Target, NTF2-related export protein from Laurasiatheria: MATSVDFKTHVDQACRAAEEFVNIYYETMDKRRRALTRLYLDKATLIWNGNVVTGLEALTNFFEMLPSSEFQVNMLDCQPVHEQATQAQTTVLVVTSGTVKFDGNKQHYFNQNFLLTAQSTPNNTVWKIASDCFRFQDWASS

Starting nanobody, numbered sequentially along the chain: DVQLQESGGGLVQAGGSLRLSCAASGSIDDMLIMGWWRQAPGKEREFVARIDDDGSTRLADSVKGRFTISIDSAENTLALQMNRLKPEDTAVYYCFAFLDGLYWGQGTQVTVSS

Backbone model:
Amino acid sequence: MATSVDFKTHVDQACRAAEEFVNIYYETMDKRRRALTRLYLDKATLIWNGNVVTGLEALTNFFEMLPSSEFQVNMLDCQPVHEQATQAQTTVLVVTSGTVKFDGNKQHYFNQNFLLTAQSTPNNTVWKIASDCFRFQDWASS
Amino acid sequence: DVQLQESGGGLVQAGGSLRLSCAASGSIDDMLIMGWWRQAPGKEREFVARIDDDGSTRLADSVKGRFTISIDSAENTLALQMNRLKPEDTAVYYCFAFLDGLYWGQGTQVTVSS
Repeated sequence: MATSVDFKTHVDQACRAAEEFVNIYYETMDKRRRALTRLYLDKATLIWNGNVVTGLEALTNFFEMLPSSEFQVNMLDCQPVHEQATQAQTTVLVVTSGTVKFDGNKQHYFNQNFLLTAQSTPNNTVWKIASDCFRFQDWASS
Repeated sequence: DVQLQESGGGLVQAGGSLRLSCAASGSIDDMLIMGWWRQAPGKEREFVARIDDDGSTRLADSVKGRFTISIDSAENTLALQMNRLKPEDTAVYYCFAFLDGLYWGQGTQVTVSS
């Protein structure tokens, strides 16, 4: 269904929702690790430094094995994915970069990409991660 | 599937009060975070208040001392008590919740006349 709002307005609204999602994501990663997979679709795929993790059970096991983290996001870019690519499913590409420390150890640079999808009902819109790619920059995998 | 339904908006004179409610279809005690955002005409969406499952709250500086956020477990609602309202509080207010995803309601209009 074509939207009645112009494209710039659609982009602005989607990106504001994605910014809030990302803020909650990294806070959850640092402070509520066990709840992190609640932000993922059931069949979501993570690629972590080239290693594939698919589905909520595998994601839960993966994230719980990671050491305690302290993320700082330095940059966030986002845009809605063009409707021709998604069959009008509301989808937003989100790219983050910044630094992270695991177990309070040395600081690592990272880049992460999310494809976020929205499901709308008459009373709400819910955002979840469909795809996630994470990579350390400048060092070996953790 | 969680549904969020805001209510309690309306027209009020400056200096007055309104209480917004957000009813959830699932148990509100299971939510990790609930809160409110607002969007005024021609402006970007802005944070208003949130309450976490440990009871801690955060409020935007522009509303501290005037707004109070709370959960009513018996009514299964999130509430925003808004006192000493100003014309700049005029906006559509959106409830949000973090449970199995980040949910947003459809919003309720608050209009503060001078």

All structures and binding effects here are computed, and only experiments could confirm them.

## Design 1: R50K

What happens when R50K exchanges one positive side chain for another in CDR2?

Prediction: The modelled interaction gets weaker. Lysine keeps the salt bridge to target E27, but binder R58 loses its own, and binder E44 loses its bridge to target R16. Arginine's broader charged group may support this arrangement better.

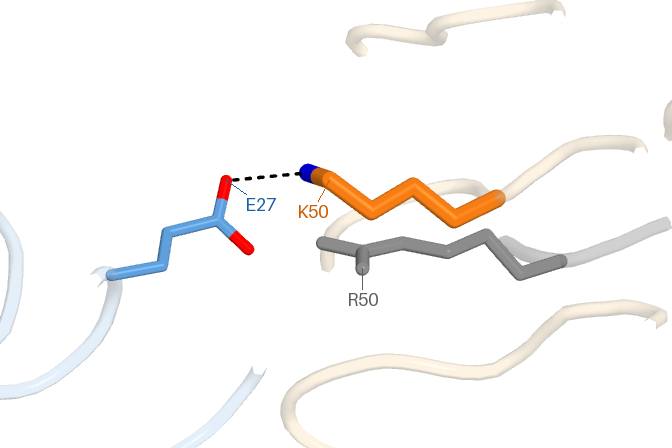
R50K beside target E27, with the old side chain gray, the new one orange and the target blue. Dashes in these pictures mark polar contacts in a single prediction; only those that persist from model to model count as bonds in the text.

## Design 2: I33S

How does I33S, placing a small polar residue in CDR1, fare?

Prediction: It is computed to be unfavorable. Isoleucine only grazes target R32, and serine grazes target I24 and R32. Nearby binder residues even gain contacts, so the interface does not explain the decline.

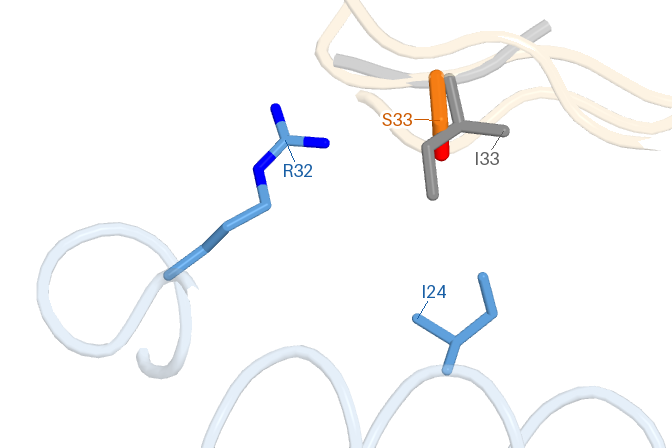
I33S with target I24 and R32.

## Design 3: G101W

What follows when G101W gives the CDR3 glycine a tryptophan side chain?

Prediction: The modelled interaction gets much weaker. Glycine makes a backbone hydrogen bond with target R38, whereas the variant cannot be placed reliably. There may be no room for a large ring where the backbones approach so closely.

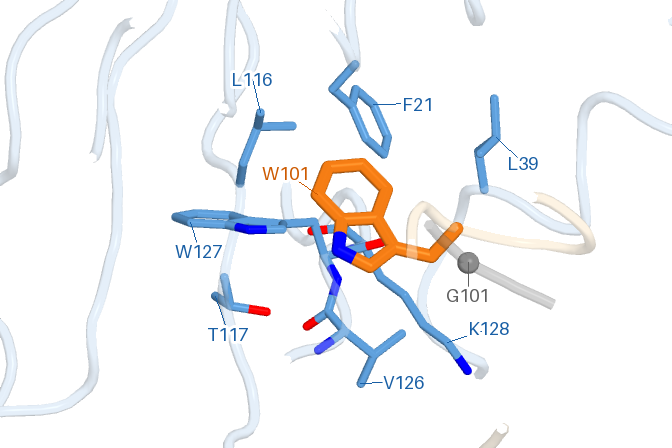
G101W overlaid on the earlier pose, near target F21, L39 and V126 to K128.

## Design 4: D30S/R58N/F98H

What does D30S/R58N/F98H, one substitution in each CDR, do?

Prediction: It is computed to be strongly unfavorable, and its binding geometry is uncertain. In the incumbent, D30 skims target R38, R58 pairs with target E27, and F98 rests against target I24, T28 and L39. Polar histidine may suit that largely nonpolar patch poorly, though its effect is not isolated.

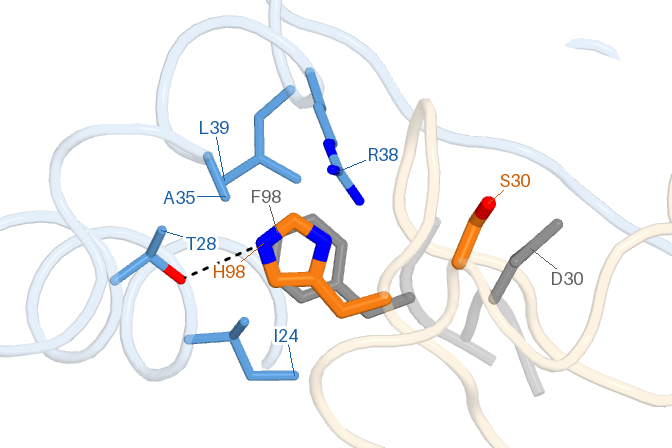
F98H and D30S with target I24, T28, A35, R38 and L39.

## Design 5: L32F/D53N/F96Y

How does L32F/D53N/F96Y, adding a CDR1 ring and a CDR3 hydroxyl while neutralizing a CDR2 acid, compare?

Prediction: The modelled interaction is essentially unchanged. F32 packs against target R32, A35 and R38 but lacks leucine's backbone hydrogen bond to R32. N53 gives up a salt bridge to that same arginine, while Y96 gains a hydrogen bond to target E20. Gains and losses may cancel, and the incumbent stays.

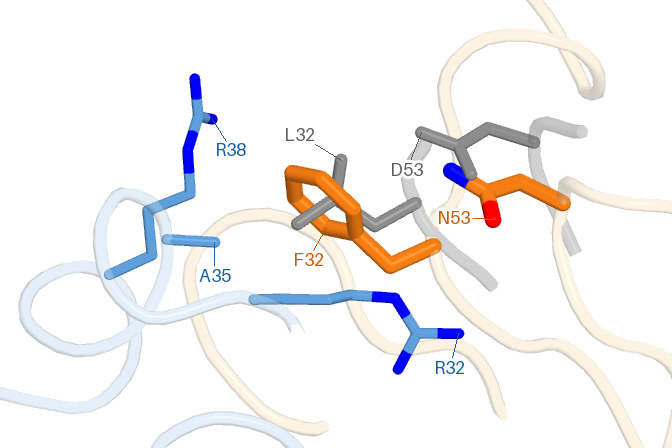
L32F and D53N with target R32, A35 and R38.

## Design 6: R58K/F98L/G101E

What about R58K/F98L/G101E, spanning CDR2 and CDR3?

Prediction: The modelled interaction gets far weaker, with no dependable pose. These substitutions alter a salt-bridge partner of target E27, remove the ring lying on target I24 and add an acid near target R38. Crowding at binder position 101 could outweigh any charge attraction.

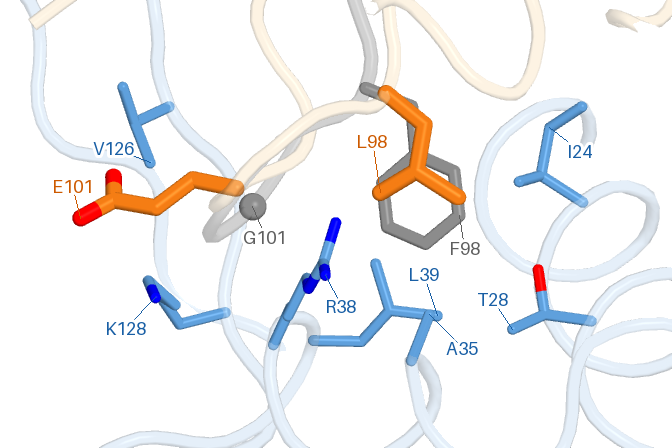
G101E and F98L near target I24, R38, L39 and K128.

## Design 7: S56N

Does S56N, replacing a CDR2 hydroxyl with an amide, matter?

Prediction: It is computed to be favorable and becomes the incumbent. Neither residue holds a steady contact with the target, so any effect is presumably indirect. Binder Q39 gains a hydrogen bond to target R16, and F96 settles against target I24. Meanwhile, binder E44 loses its salt bridge and L32 its backbone hydrogen bond.

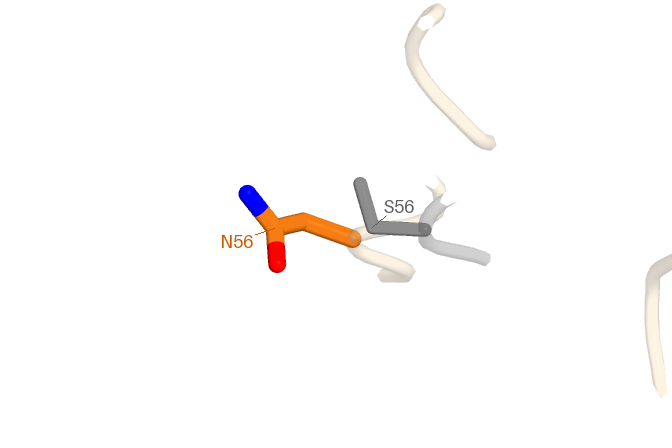
S56N, with no target residue close enough to draw.

## Design 8: L32P/R50K/L99G

With S56N carried forward, what does L32P/R50K/L99G do across the three CDRs?

Prediction: The modelled interaction gets much weaker. The substituted positions keep their contacts with target R38 and E27, but hydrogen bonds from binder Q39 to target R16 and from D100 to target K128 disappear. R50K, unfavorable earlier by itself, may contribute.

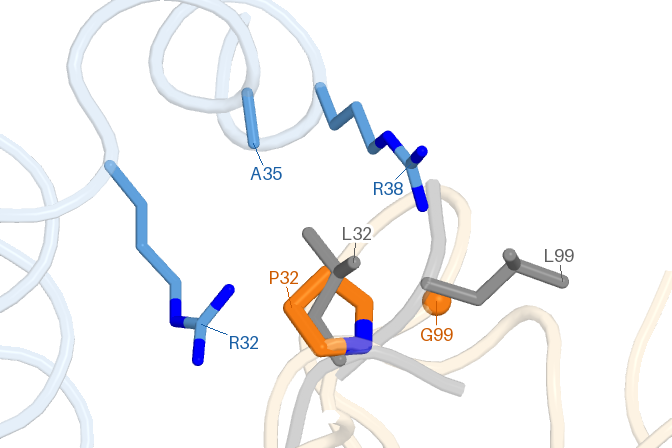
L32P and L99G with target R32, A35 and R38.

## Design 9: L32I/I33L/L99S

Suppose L32I/I33L/L99S swaps two CDR1 isomers and puts serine in CDR3: what results?

Prediction: The combination is computed to be strongly unfavorable. I32 adds packing against target A35, L33 loses isoleucine's light touch on target I24, and position 99 still skims target R38. These modest shifts do not account for so large a decline.

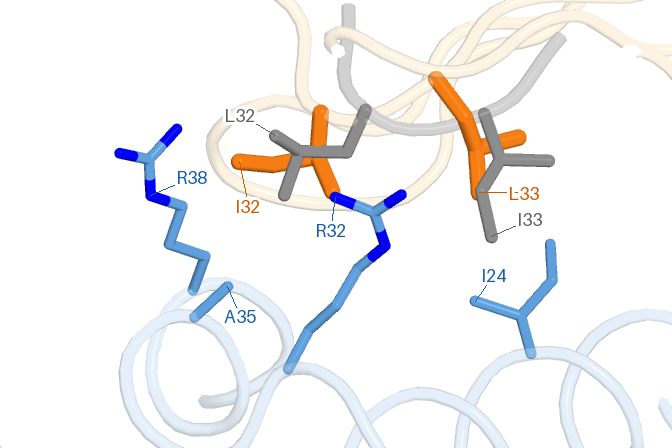
L32I and I33L with target I24, R32, A35 and R38.

## Design 10: D52T/G101I/L102A

How does D52T/G101I/L102A, removing a CDR2 charge and redistributing CDR3 bulk, fare?

Prediction: The modelled interaction gets far weaker, and no reliable arrangement emerges. In the incumbent, D52 forms a salt bridge with target R32, and L102 lies against target E20, F21 and I24. Threonine cannot supply that charge, alanine probably cannot fill that space, and isoleucine may crowd the loop.

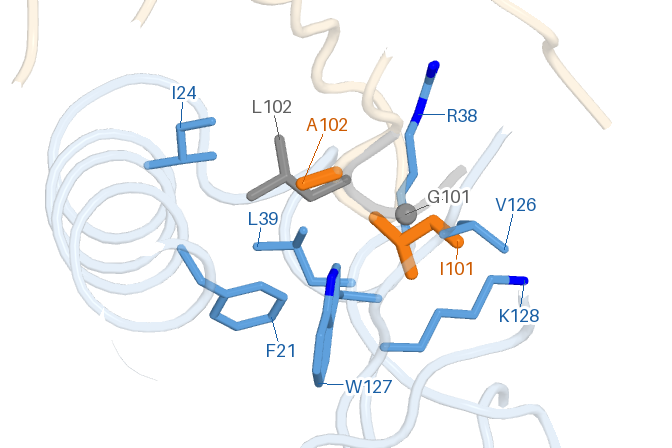
L102A and G101I overlaid on the earlier pose, near target F21, I24, R38 and W127.

## Design 11: F98H/G101N/Y103E

What if F98H/G101N/Y103E makes CDR3 more polar?

Prediction: This is computed to be strongly unfavorable, leaving the nanobody's placement unresolved. The incumbent's F98 covers target I24 and L39, and its Y103 leans on target V126. Those nonpolar partners probably offer polar replacements little compensation for shedding water.

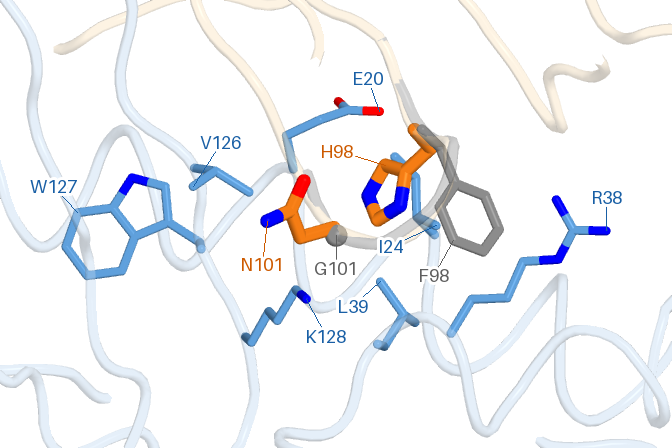
F98H and G101N overlaid on the earlier pose, near target I24, R38, L39 and V126.

## Design 12: D52G/F98L/G101M

Where does D52G/F98L/G101M lead, with glycine in CDR2 and two hydrophobic replacements in CDR3?

Prediction: The modelled interaction gets much weaker, without a trustworthy pose. The binder gives up an acid facing target R32, the ring on target I24 and the glycine beside target R38. Hydrophobicity alone seems insufficient in CDR3, although D52G clouds that inference.

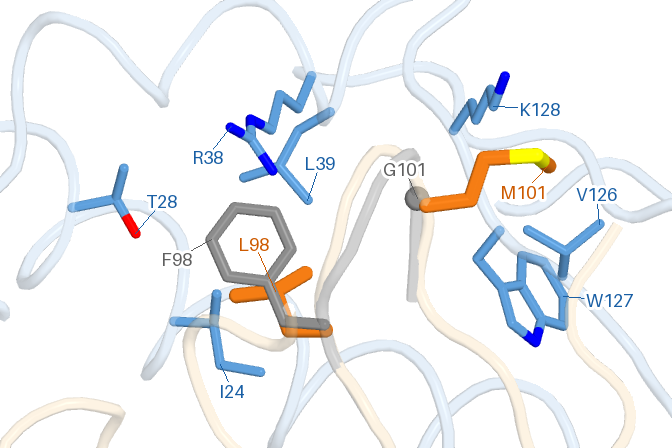
F98L and G101M overlaid on the earlier pose, near target I24, T28, R38 and L39.

## Design 13: R50K/D53N/G101A

What comes of R50K/D53N/G101A, three conservative substitutions in CDR2 and CDR3?

Prediction: They are computed to be strongly unfavorable, with no well-defined complex. Binder R50 and D53 ordinarily pair with target E27 and R32. Both of their substitutions appear in earlier designs that retain a pose, which casts suspicion on alanine's added methyl without proving it responsible.

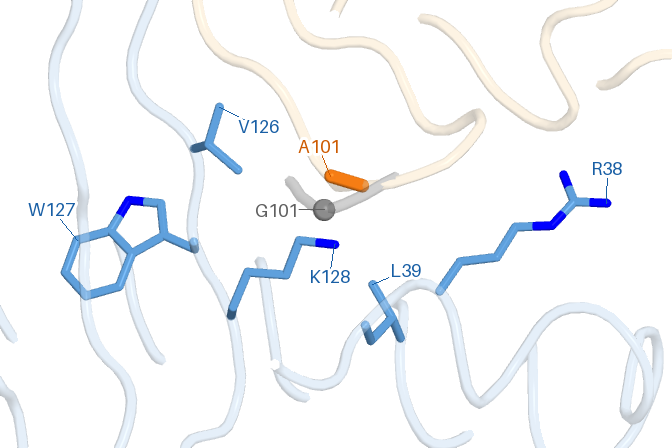
G101A with target R38, L39 and V126 to K128.

## Design 14: F98M/L102Y/Y103R

How does F98M/L102Y/Y103R, rearranging the aromatic groups of CDR3, compare?

Prediction: The modelled interaction gets far weaker. M98 reaches target A35 but loses phenylalanine's packing against I24 and R38. Y102 gains a hydrogen bond to target E20 but loses leucine's contact with F21, while R103 still meets target V126. The new polar bond may be a poor trade for nonpolar packing.

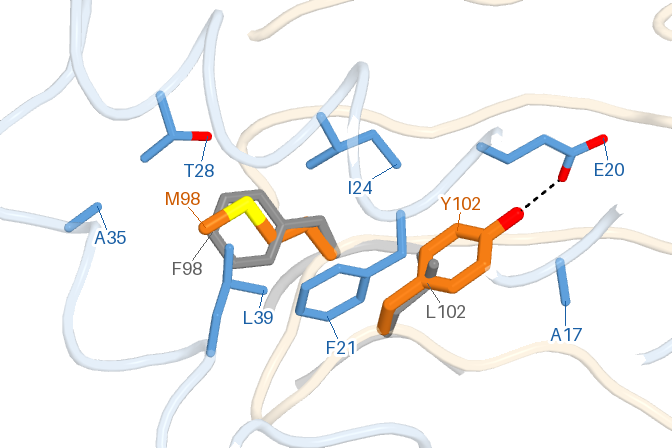
L102Y and F98M near target E20, F21, I24 and L39.

## Design 15: D53G/D54S/F98W

What happens when D53G/D54S/F98W removes two CDR2 acids and enlarges a CDR3 ring?

Prediction: The design is computed to be strongly unfavorable and cannot be positioned with confidence. Binder D54 has no steady target partner, so likelier causes are the loss of D53's bridge to target R32 or tryptophan overfilling the F98 site.

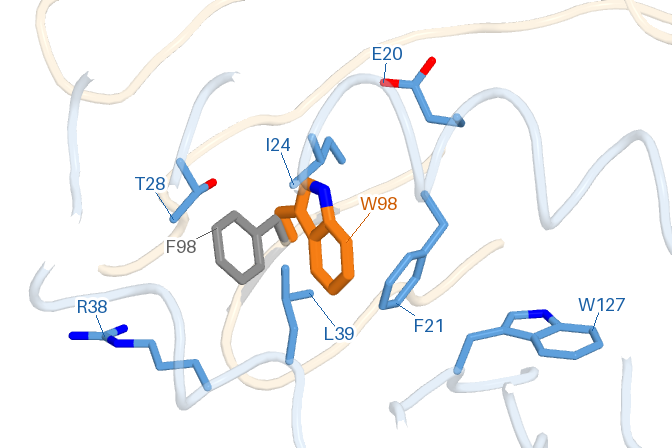
F98W overlaid on the earlier pose, near target I24, T28, R38 and L39.

## Design 16: L32P

What does L32P do by itself in CDR1?

Prediction: The modelled interaction gets weaker. Leucine packs against target R38, whereas proline only brushes target R32 and R38. With these loop neighbors, proline's restricted backbone may prevent a close fit.

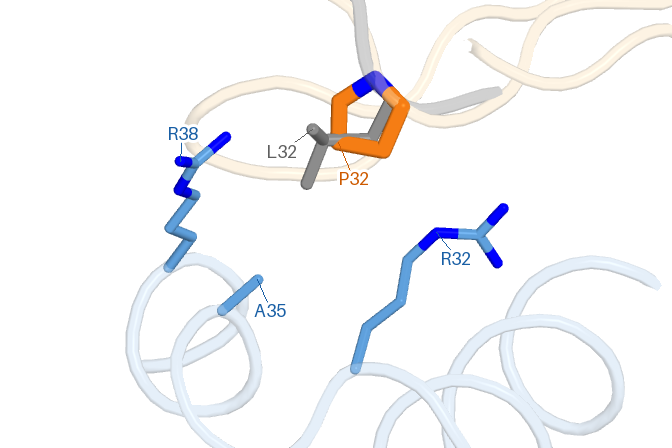
L32P with target R32, A35 and R38.

## Design 17: D30P/L32P/F96L

And what of D30P/L32P/F96L, with two CDR1 prolines and a smaller CDR3 side chain?

Prediction: The modelled interaction gets stronger, making this the incumbent. Where D30 only grazes target R38, P30 forms a backbone hydrogen bond, and P32 packs against target R32 as well as R38. L96 keeps the contact with target I24 but drops E20. Since L32P alone is unfavorable, its companions appear to offset or alter its effect.

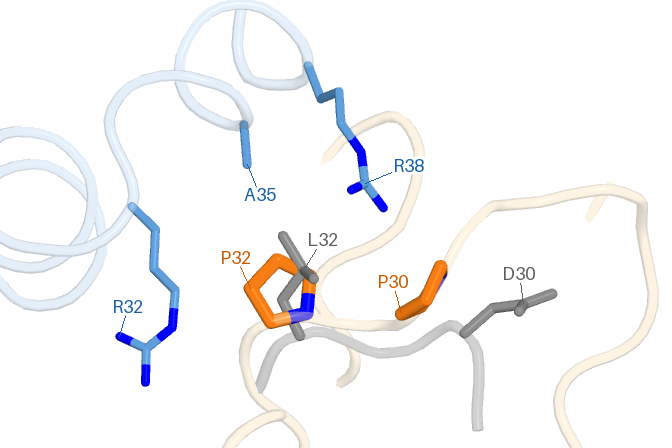
L32P and D30P with target R32, A35 and R38.

## Design 18: I28F/D29S/P32A

Building on those substitutions, how does I28F/D29S/P32A in CDR1 fare?

Prediction: It is computed to be favorable and is kept. S29 sits more closely against target R38 than aspartate does, A32 largely gives up proline's packing, and position 28 still lacks a steady target contact. Binder I33 gains packing against target R32, while G101 loses its backbone bond to target R38. No single substitution can take the credit.

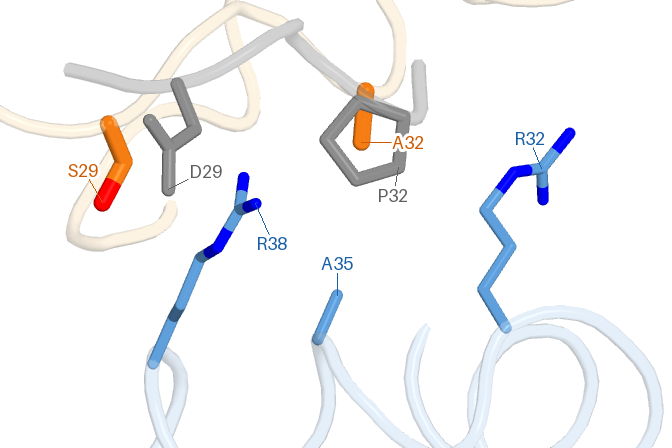
P32A and D29S with target R32, A35 and R38.

## What the predictions favor

Design 18 is the best overall, with a modelled interaction much stronger than the starting nanobody's and a confidently predicted interface. It carries I28F/D29S/D30P/L32A/S56N/F96L.

Final sequence: DVQLQESGGGLVQAGGSLRLSCAASGSFSPMAIMGWWRQAPGKEREFVARIDDDGNTRLADSVKGRFTISIDSAENTLALQMNRLKPEDTAVYYCLAFLDGLYWGQGTQVTVSS

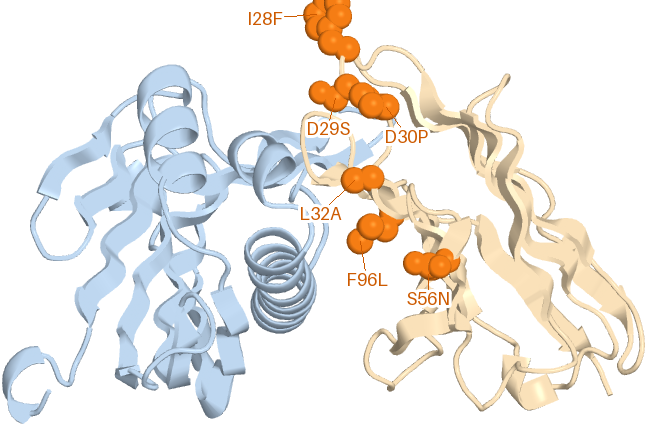
The final complex, with the target pale blue, the binder pale orange and side chains that differ from the start as orange spheres.

The predictions favor a closely fitted CDR3, with phenylalanine at 98 over target I24, T28 and L39, glycine at 101, and leucine at 102 against target F21 and I24. Every design replacing any of these is computed to be strongly unfavorable, though only G101W is tested alone. Alongside them, the backbones of binder L102 and W104 bond to target W127 and T125, and binder Y103 covers target V126.

In CDR2, the favored pattern is complementary charge, with arginine rather than lysine at 50 for target E27, and aspartates at 52 and 53 for target R32. D53N is nevertheless tolerated in one combination.

Predicted gains come from outside this core, through S56N and through combined changes in CDR1 and at 96. They leave binder S29 and P30 against target R38, with I33 retained. The predictions argue against adding a side chain at 101, resizing or polarizing 98 and 102, replacing I33, or introducing proline at 32 by itself.